# Mutating a helical minibinder against ribosome-binding factor A

Ribosome-binding factor A is a bacterial protein that helps the small ribosomal subunit mature.

Target sequence: MSKNLPYSRGDRIADEIYMMINESLVMRIADPRLVNVRITRVRMTKDLRIAYVYFHMYDTNDELKLSAASGLESAKGFLKREIGSALALKFVPDLKFFFDESIELCEKIDALSGGR

The site is largely helical, with adjoining loops and a little strand, and mixes hydrophobic and charged side chains. The binder has 77 residues in three helices.

Starting binder: MSKKEKKLDKSIKKEFQKQSKEVLSKYKFDRKKFLEMAFDDLKPLYPVLKDKDLSKEEKIKEVLKYKLEFLEEYLKQ

All structures and effects here are computed predictions, and none has been confirmed by experiment. Each mutant is made from, and compared with, the current lead, which at first is the starting binder. Mutations always refer to the binder.

## K28R

Binder K28 sits in a loop and has no lasting contact with the target. With arginine here, predicted binding is improved, and the mutant becomes the current lead. The arginine makes no steady contact either. Binder F70 gains contact with target V26 while a few other contacts lapse, which does not readily explain the gain.

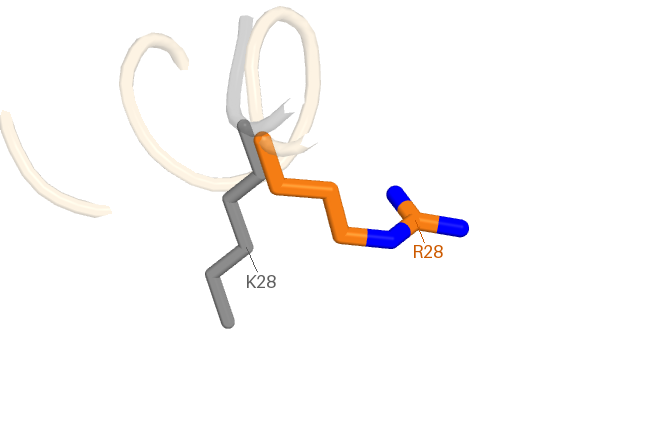
K28R, with the old side chain gray and the new one orange; target residues, blue in these close-ups, are too distant to appear. The close-ups each come from a single predicted structure, whose polar contacts are dashed; the discussion ignores those that don't recur across predictions.

## L35M

Binder L35, on helix 2, rests against target N22 and E23. Methionine is predicted to diminish binding sharply, so leucine stays. The mutant cannot be placed reliably on the target. Both residues are hydrophobic, so leucine's compact, branched shape probably matters.

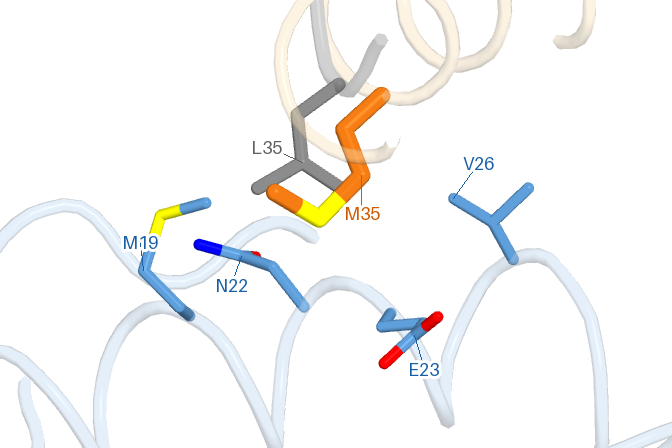
L35M beside target M19, N22, E23 and V26.

## V23I

On helix 1, binder V23 contacts target M27. The isoleucine mutant is predicted to bind much more weakly and is dropped. No dependable complex emerges, suggesting little room for an extra methylene group.

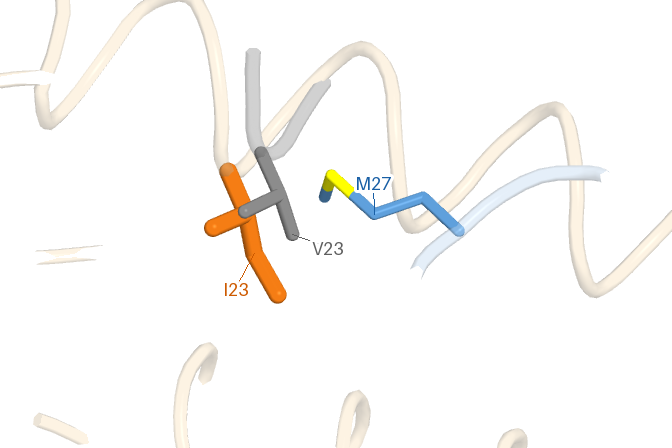
V23I next to target M27.

## R31N, F39D and V63D

Binder R31 forms salt bridges with target E16 and E23 and touches M19. Binder F39 lies against target N22, V26 and R38, and binder V63 against target A30, P32 and V35. Predicted binding is greatly reduced, and the mutant, whose placement is uncertain, is discarded. Losing the salt bridges or putting carboxylates on hydrophobic surface could each be responsible.

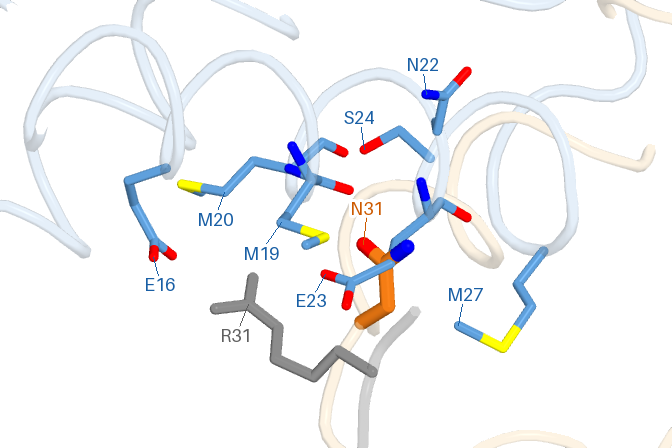
R31N, overlaid on the earlier pose, near target E16, M19 and E23.

## L49A, K50Q and V63I

On helix 2, binder L49 touches target R33 and L64, and binder K50 pairs with target D59. On helix 3, binder V63 covers target A30, P32 and V35. The combination is predicted to boost binding and becomes the current lead.

Binder A49 now meets target V35, Q50 gives up the salt bridge and just grazes target L64, and I63 keeps valine's partners. Isoleucine may fill this patch better, with alanine making room, though the individual contributions cannot be separated.

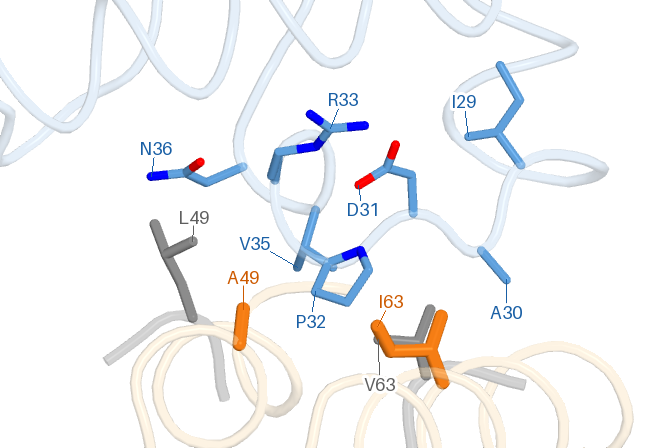
V63I and L49A around target A30, P32, R33 and V35.

## F16Y, L24R and Y46V

Binder F16 contacts target M27 and R28, binder L24 target E23 and M27, and binder Y46 target V35 and N36. Predicted binding is essentially unchanged, and the current lead stands.

Binder Y16 adds a hydrogen bond to the backbone of target M27, R24 forms a salt bridge with target E23, and V46 retains only target N36. The new polar interactions may merely repay the cost of shedding water, or gains and losses may cancel.

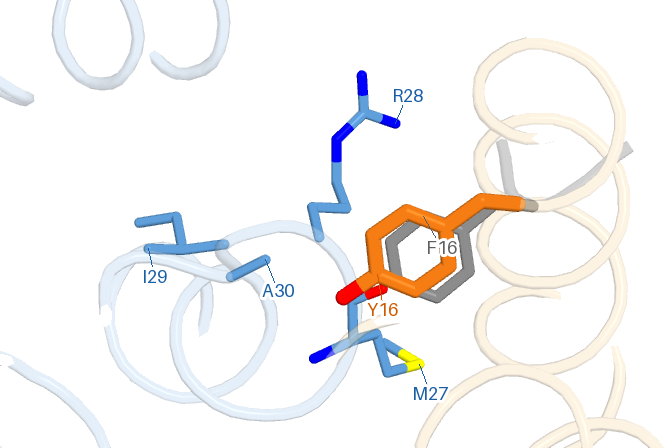
F16Y alongside target M27, R28, I29 and A30.

## L64M

Binder L64, on helix 3, touches target A30. Methionine is predicted to be neutral and is not adopted. It makes the same contact, so either hydrophobic side chain seems adequate.

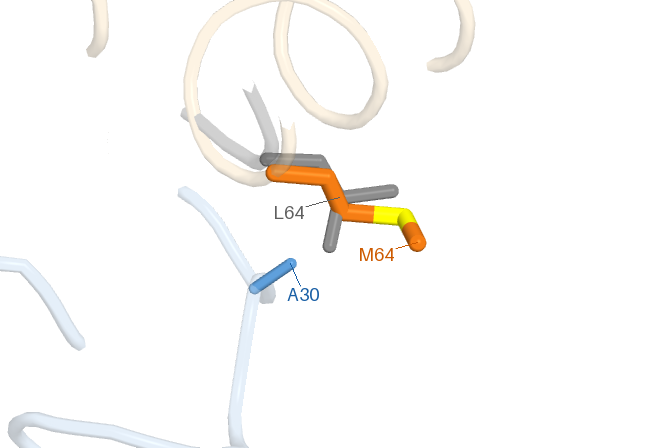
L64M beside target A30.

## F39Y

The ring of binder F39 sits against target N22, V26 and R38. Adding a hydroxyl is predicted to be strongly deleterious, and phenylalanine stays. The model finds no trustworthy arrangement for the complex; perhaps the hydroxyl lacks room or would be buried without a partner.

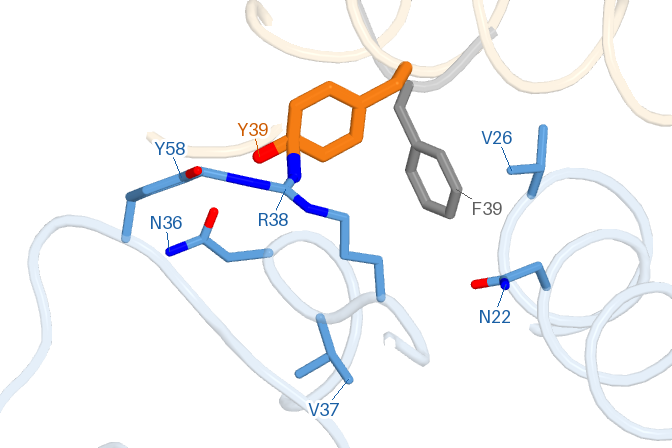
F39Y among target N22, V26, V37 and R38.

## S20G, Y46V and L71M

Binder S20 and L71 reach target M27 from helices 1 and 3, while binder Y46 touches target V35 and N36. This mutant is predicted to bind more tightly, and all three mutations are carried forward.

Binder G20 only brushes target M27 and R28, V46 keeps target N36, and M71 keeps target M27. Nearby, binder Q17 gains a hydrogen bond to the backbone of target R28 and binder F16 reaches target I29, although binder K21 nears the like charge of target R28. Removing the serine side chain may let helix 1 settle closer, but no mutation is tested alone.

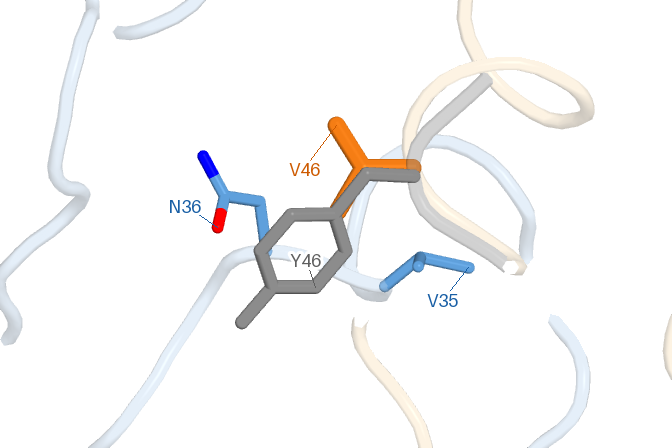
Y46V facing target V35 and N36.

## L24M, Y27S and K56R

Binder L24 contacts target E23, M27 and R28, binder Y27 has no steady partner, and binder K56 skims target P32. Predicted binding is markedly reduced, so the current lead is kept.

Binder M24 retains leucine's contacts and S27 makes none, while R56 approaches the positive target R33. Binder Q17 also loses a hydrogen bond to target R28. Repulsion could contribute, as could losing a tyrosine that may support the binder's fold.

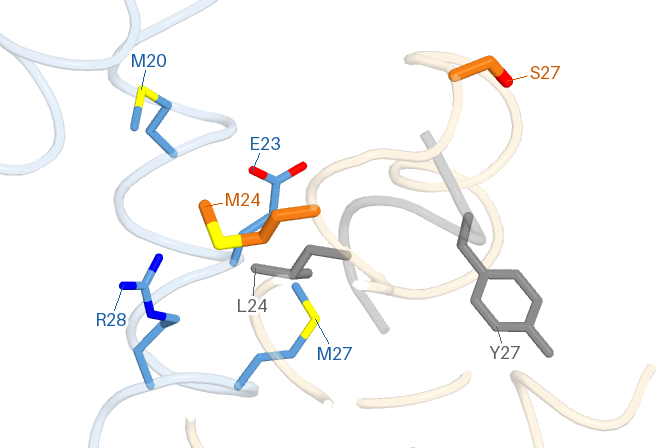
L24M and Y27S near target M20, E23, M27 and R28.

## F39M, L45W and F70I

Binder F39 lies on target N22, V26 and R38, binder L45 lightly touches target V35, and binder F70 meets target M27. Together the mutations are predicted to diminish binding greatly and are set aside.

Binder M39 keeps the same partners, W45 remains marginal despite its bulk, and I70 loses steady contact. The hydrogen bonds from binder Q17 to target R28 disappear too. Giving up the two phenyl rings plausibly loosens the packing.

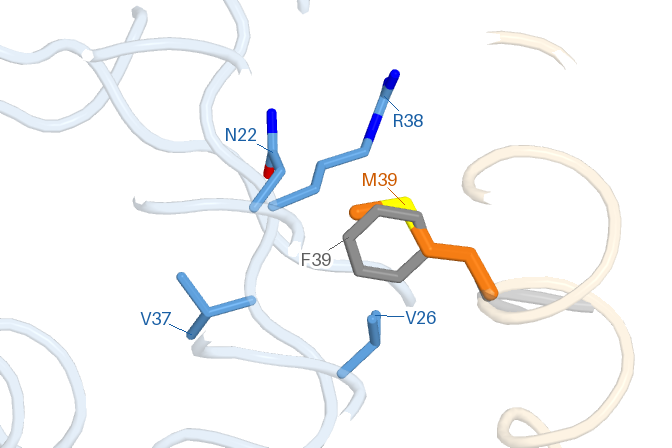
F39M against target N22, V26, V37 and R38.

## K61M

Binder K61, on helix 3, has no persistent target contact. With methionine, predicted binding is about unchanged, and lysine is retained. The new side chain also stays clear of the target. Binder Q17 loses its hydrogen bonds to target R28 here as well, so their loss need not be costly.

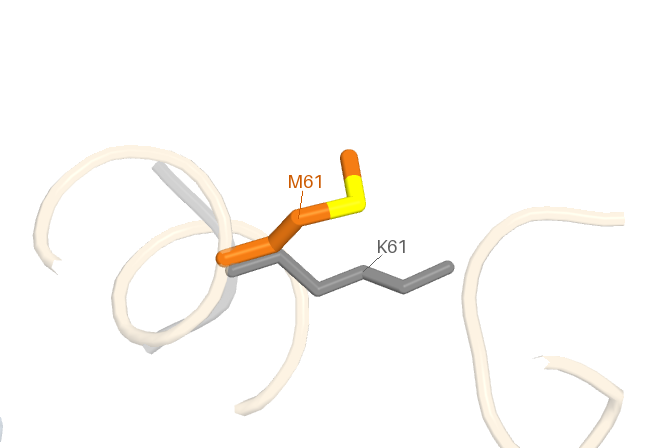
K61M, with no target residue near enough to draw.

## G20Y, L35D and F39D

Binder G20 grazes target M27 and R28, binder L35 meets target N22 and E23, and binder F39 covers target N22, V26 and R38. The mutant is predicted to bind far more weakly and is dropped. Its position on the target is unresolved. The aspartates remove hydrophobic packing, and one would sit near the negative target E23; tyrosine might also crowd helix 1.

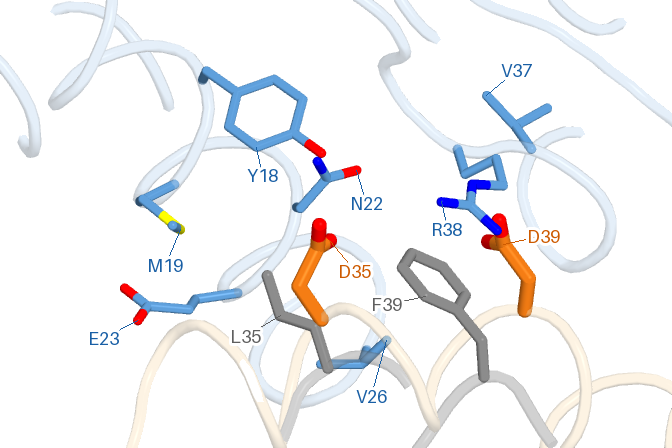
F39D and L35D, laid onto the earlier pose, near target N22, E23, V26 and R38.

## K21I, V23A and K67R

Binder K21 lies against the similarly charged target R28, and binder V23 against target M27. Binder K67 hydrogen-bonds to the backbone of target L25, V26 and I29. The set is predicted to be highly deleterious and is not kept.

Binder I21 still touches target R28, without the repulsion, and R67 preserves the backbone bonds, but A23 scarcely reaches target M27. Together with V23I, this hints that valine is the size that fits, though the other mutations may share the cost.

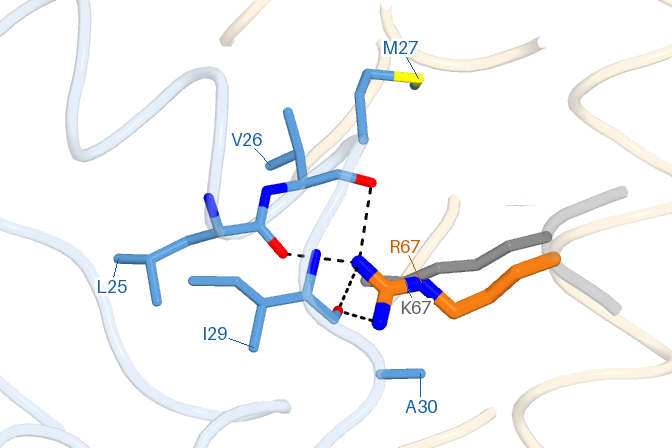
K67R beside target L25, V26 and I29.

## Q17E, L24F and L42I

Binder Q17 hydrogen-bonds to the backbone and side chain of target R28. Binder L24 touches target E23, M27 and R28, and binder L42 touches target V26. Predicted binding is substantially reduced, leaving the current lead in place.

Binder E17 makes only glancing contact with target R28 and F78, with no salt bridge. Binder F24 loses target R28, and I42 trades target V26 for a faint touch on V35. The interface seems to loosen in several places at once.

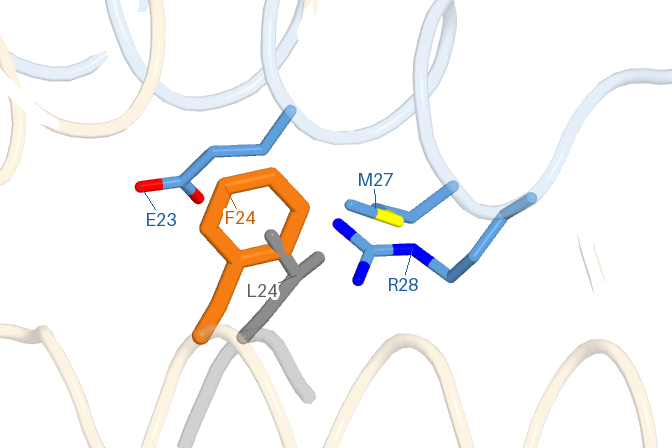
L24F near target E23, M27 and R28.

## K43R

Binder K43, on helix 2, has no stable partner on the target. Arginine is predicted to be neutral and is not taken up. It comes close to target R38, but the like charges appear tolerable, perhaps because water screens them.

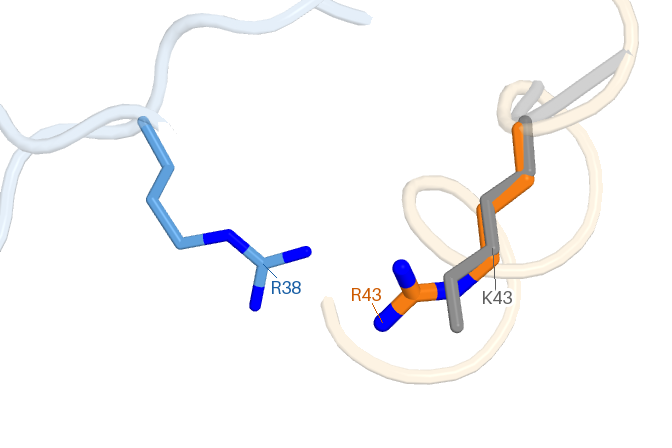
K43R near target R38.

## Q17K, I63F and M71V

Binder Q17 hydrogen-bonds to target R28, binder I63 covers target A30, P32 and V35, and binder M71 contacts target M27. These mutations are predicted to diminish binding severely and are discarded. No reliable pose remains. Lysine could repel target R28, phenylalanine could overfill its patch, and valine may fall short of target M27.

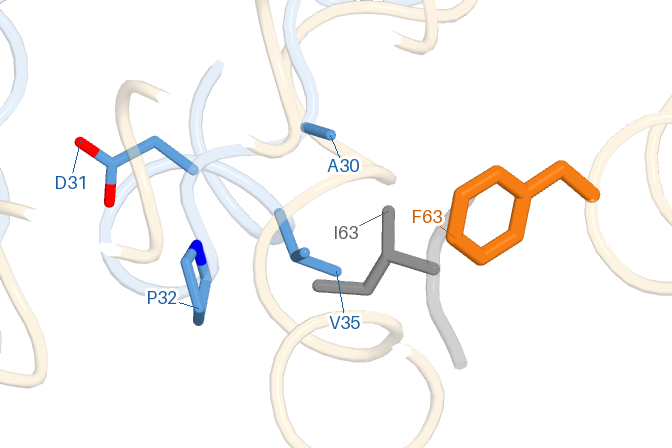
I63F, superimposed on the earlier pose, by target A30, D31, P32 and V35.

## L35D, K67P and M71V

Binder L35 rests on target N22 and E23, binder K67 bonds to the backbone of target L25, V26 and I29, and binder M71 touches target M27. The mutant is predicted to bind much more weakly and is not retained. Its docking, too, is uncertain. Proline cannot make lysine's hydrogen bonds and probably distorts helix 3, and replacing binder L35 is already costly by itself.

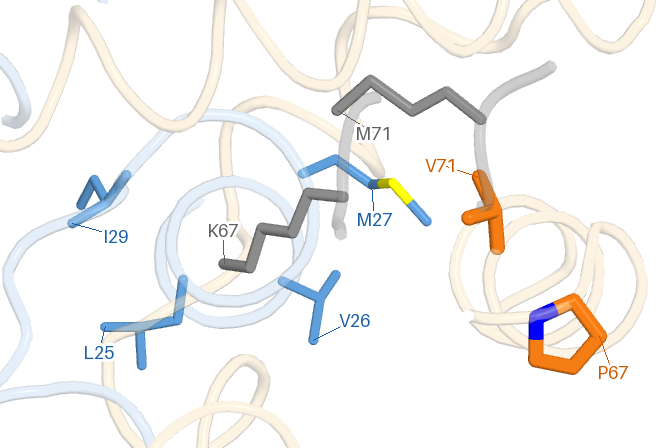
K67P and M71V, placed on the earlier pose, beside target L25, V26, M27 and I29.

## The final design and what the target wants

The best design carries S20G, K28R, Y46V, L49A, K50Q, V63I and L71M. Its modelled interface is confident, and its predicted binding is greatly improved over the start.

Final binder: MSKKEKKLDKSIKKEFQKQGKEVLSKYRFDRKKFLEMAFDDLKPLVPVAQDKDLSKEEKIKEILKYKLEFMEEYLKQ

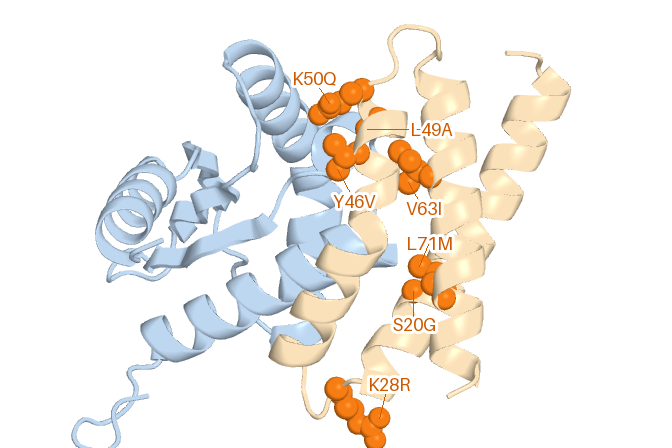
The final complex, with the target pale blue, the binder pale orange and the side chains that differ from the start as orange spheres.

The predictions favor closely fitted hydrophobic side chains around target V26 and M27. The clearest preferences are binder V23 against target M27, binder L35 against target N22 and E23, and binder F39 against target N22, V26 and R38. At each, even a conservative single mutation is predicted to be very costly. Binder F16, L24, F34, F70 and M71 complete the enclosure of target M27, and binder A38 and L42 cover target V26.

The patch at target A30, P32 and V35 appears to suit a medium aliphatic residue at binder position 63. Small residues at binder positions 20, 46 and 49 are accommodated, though each arrives with other mutations.

The modelled polar anchors are binder R31, pairing with target E16 and E23, and binder K67, bonding to the backbone of target L25, V26 and I29. Positively charged side chains look appropriate at both, although neither is tested alone. Binder Q17 adds hydrogen bonds to target R28 that seem less essential.

The predictions argue against acidic residues at binder positions 35, 39 and 63, extra bulk in tight spots, and proline within helix 3, with much of that evidence coming from combined mutants. An added salt bridge or hydrogen bond does not guarantee a predicted gain, and preserving the hydrophobic fit appears to matter more.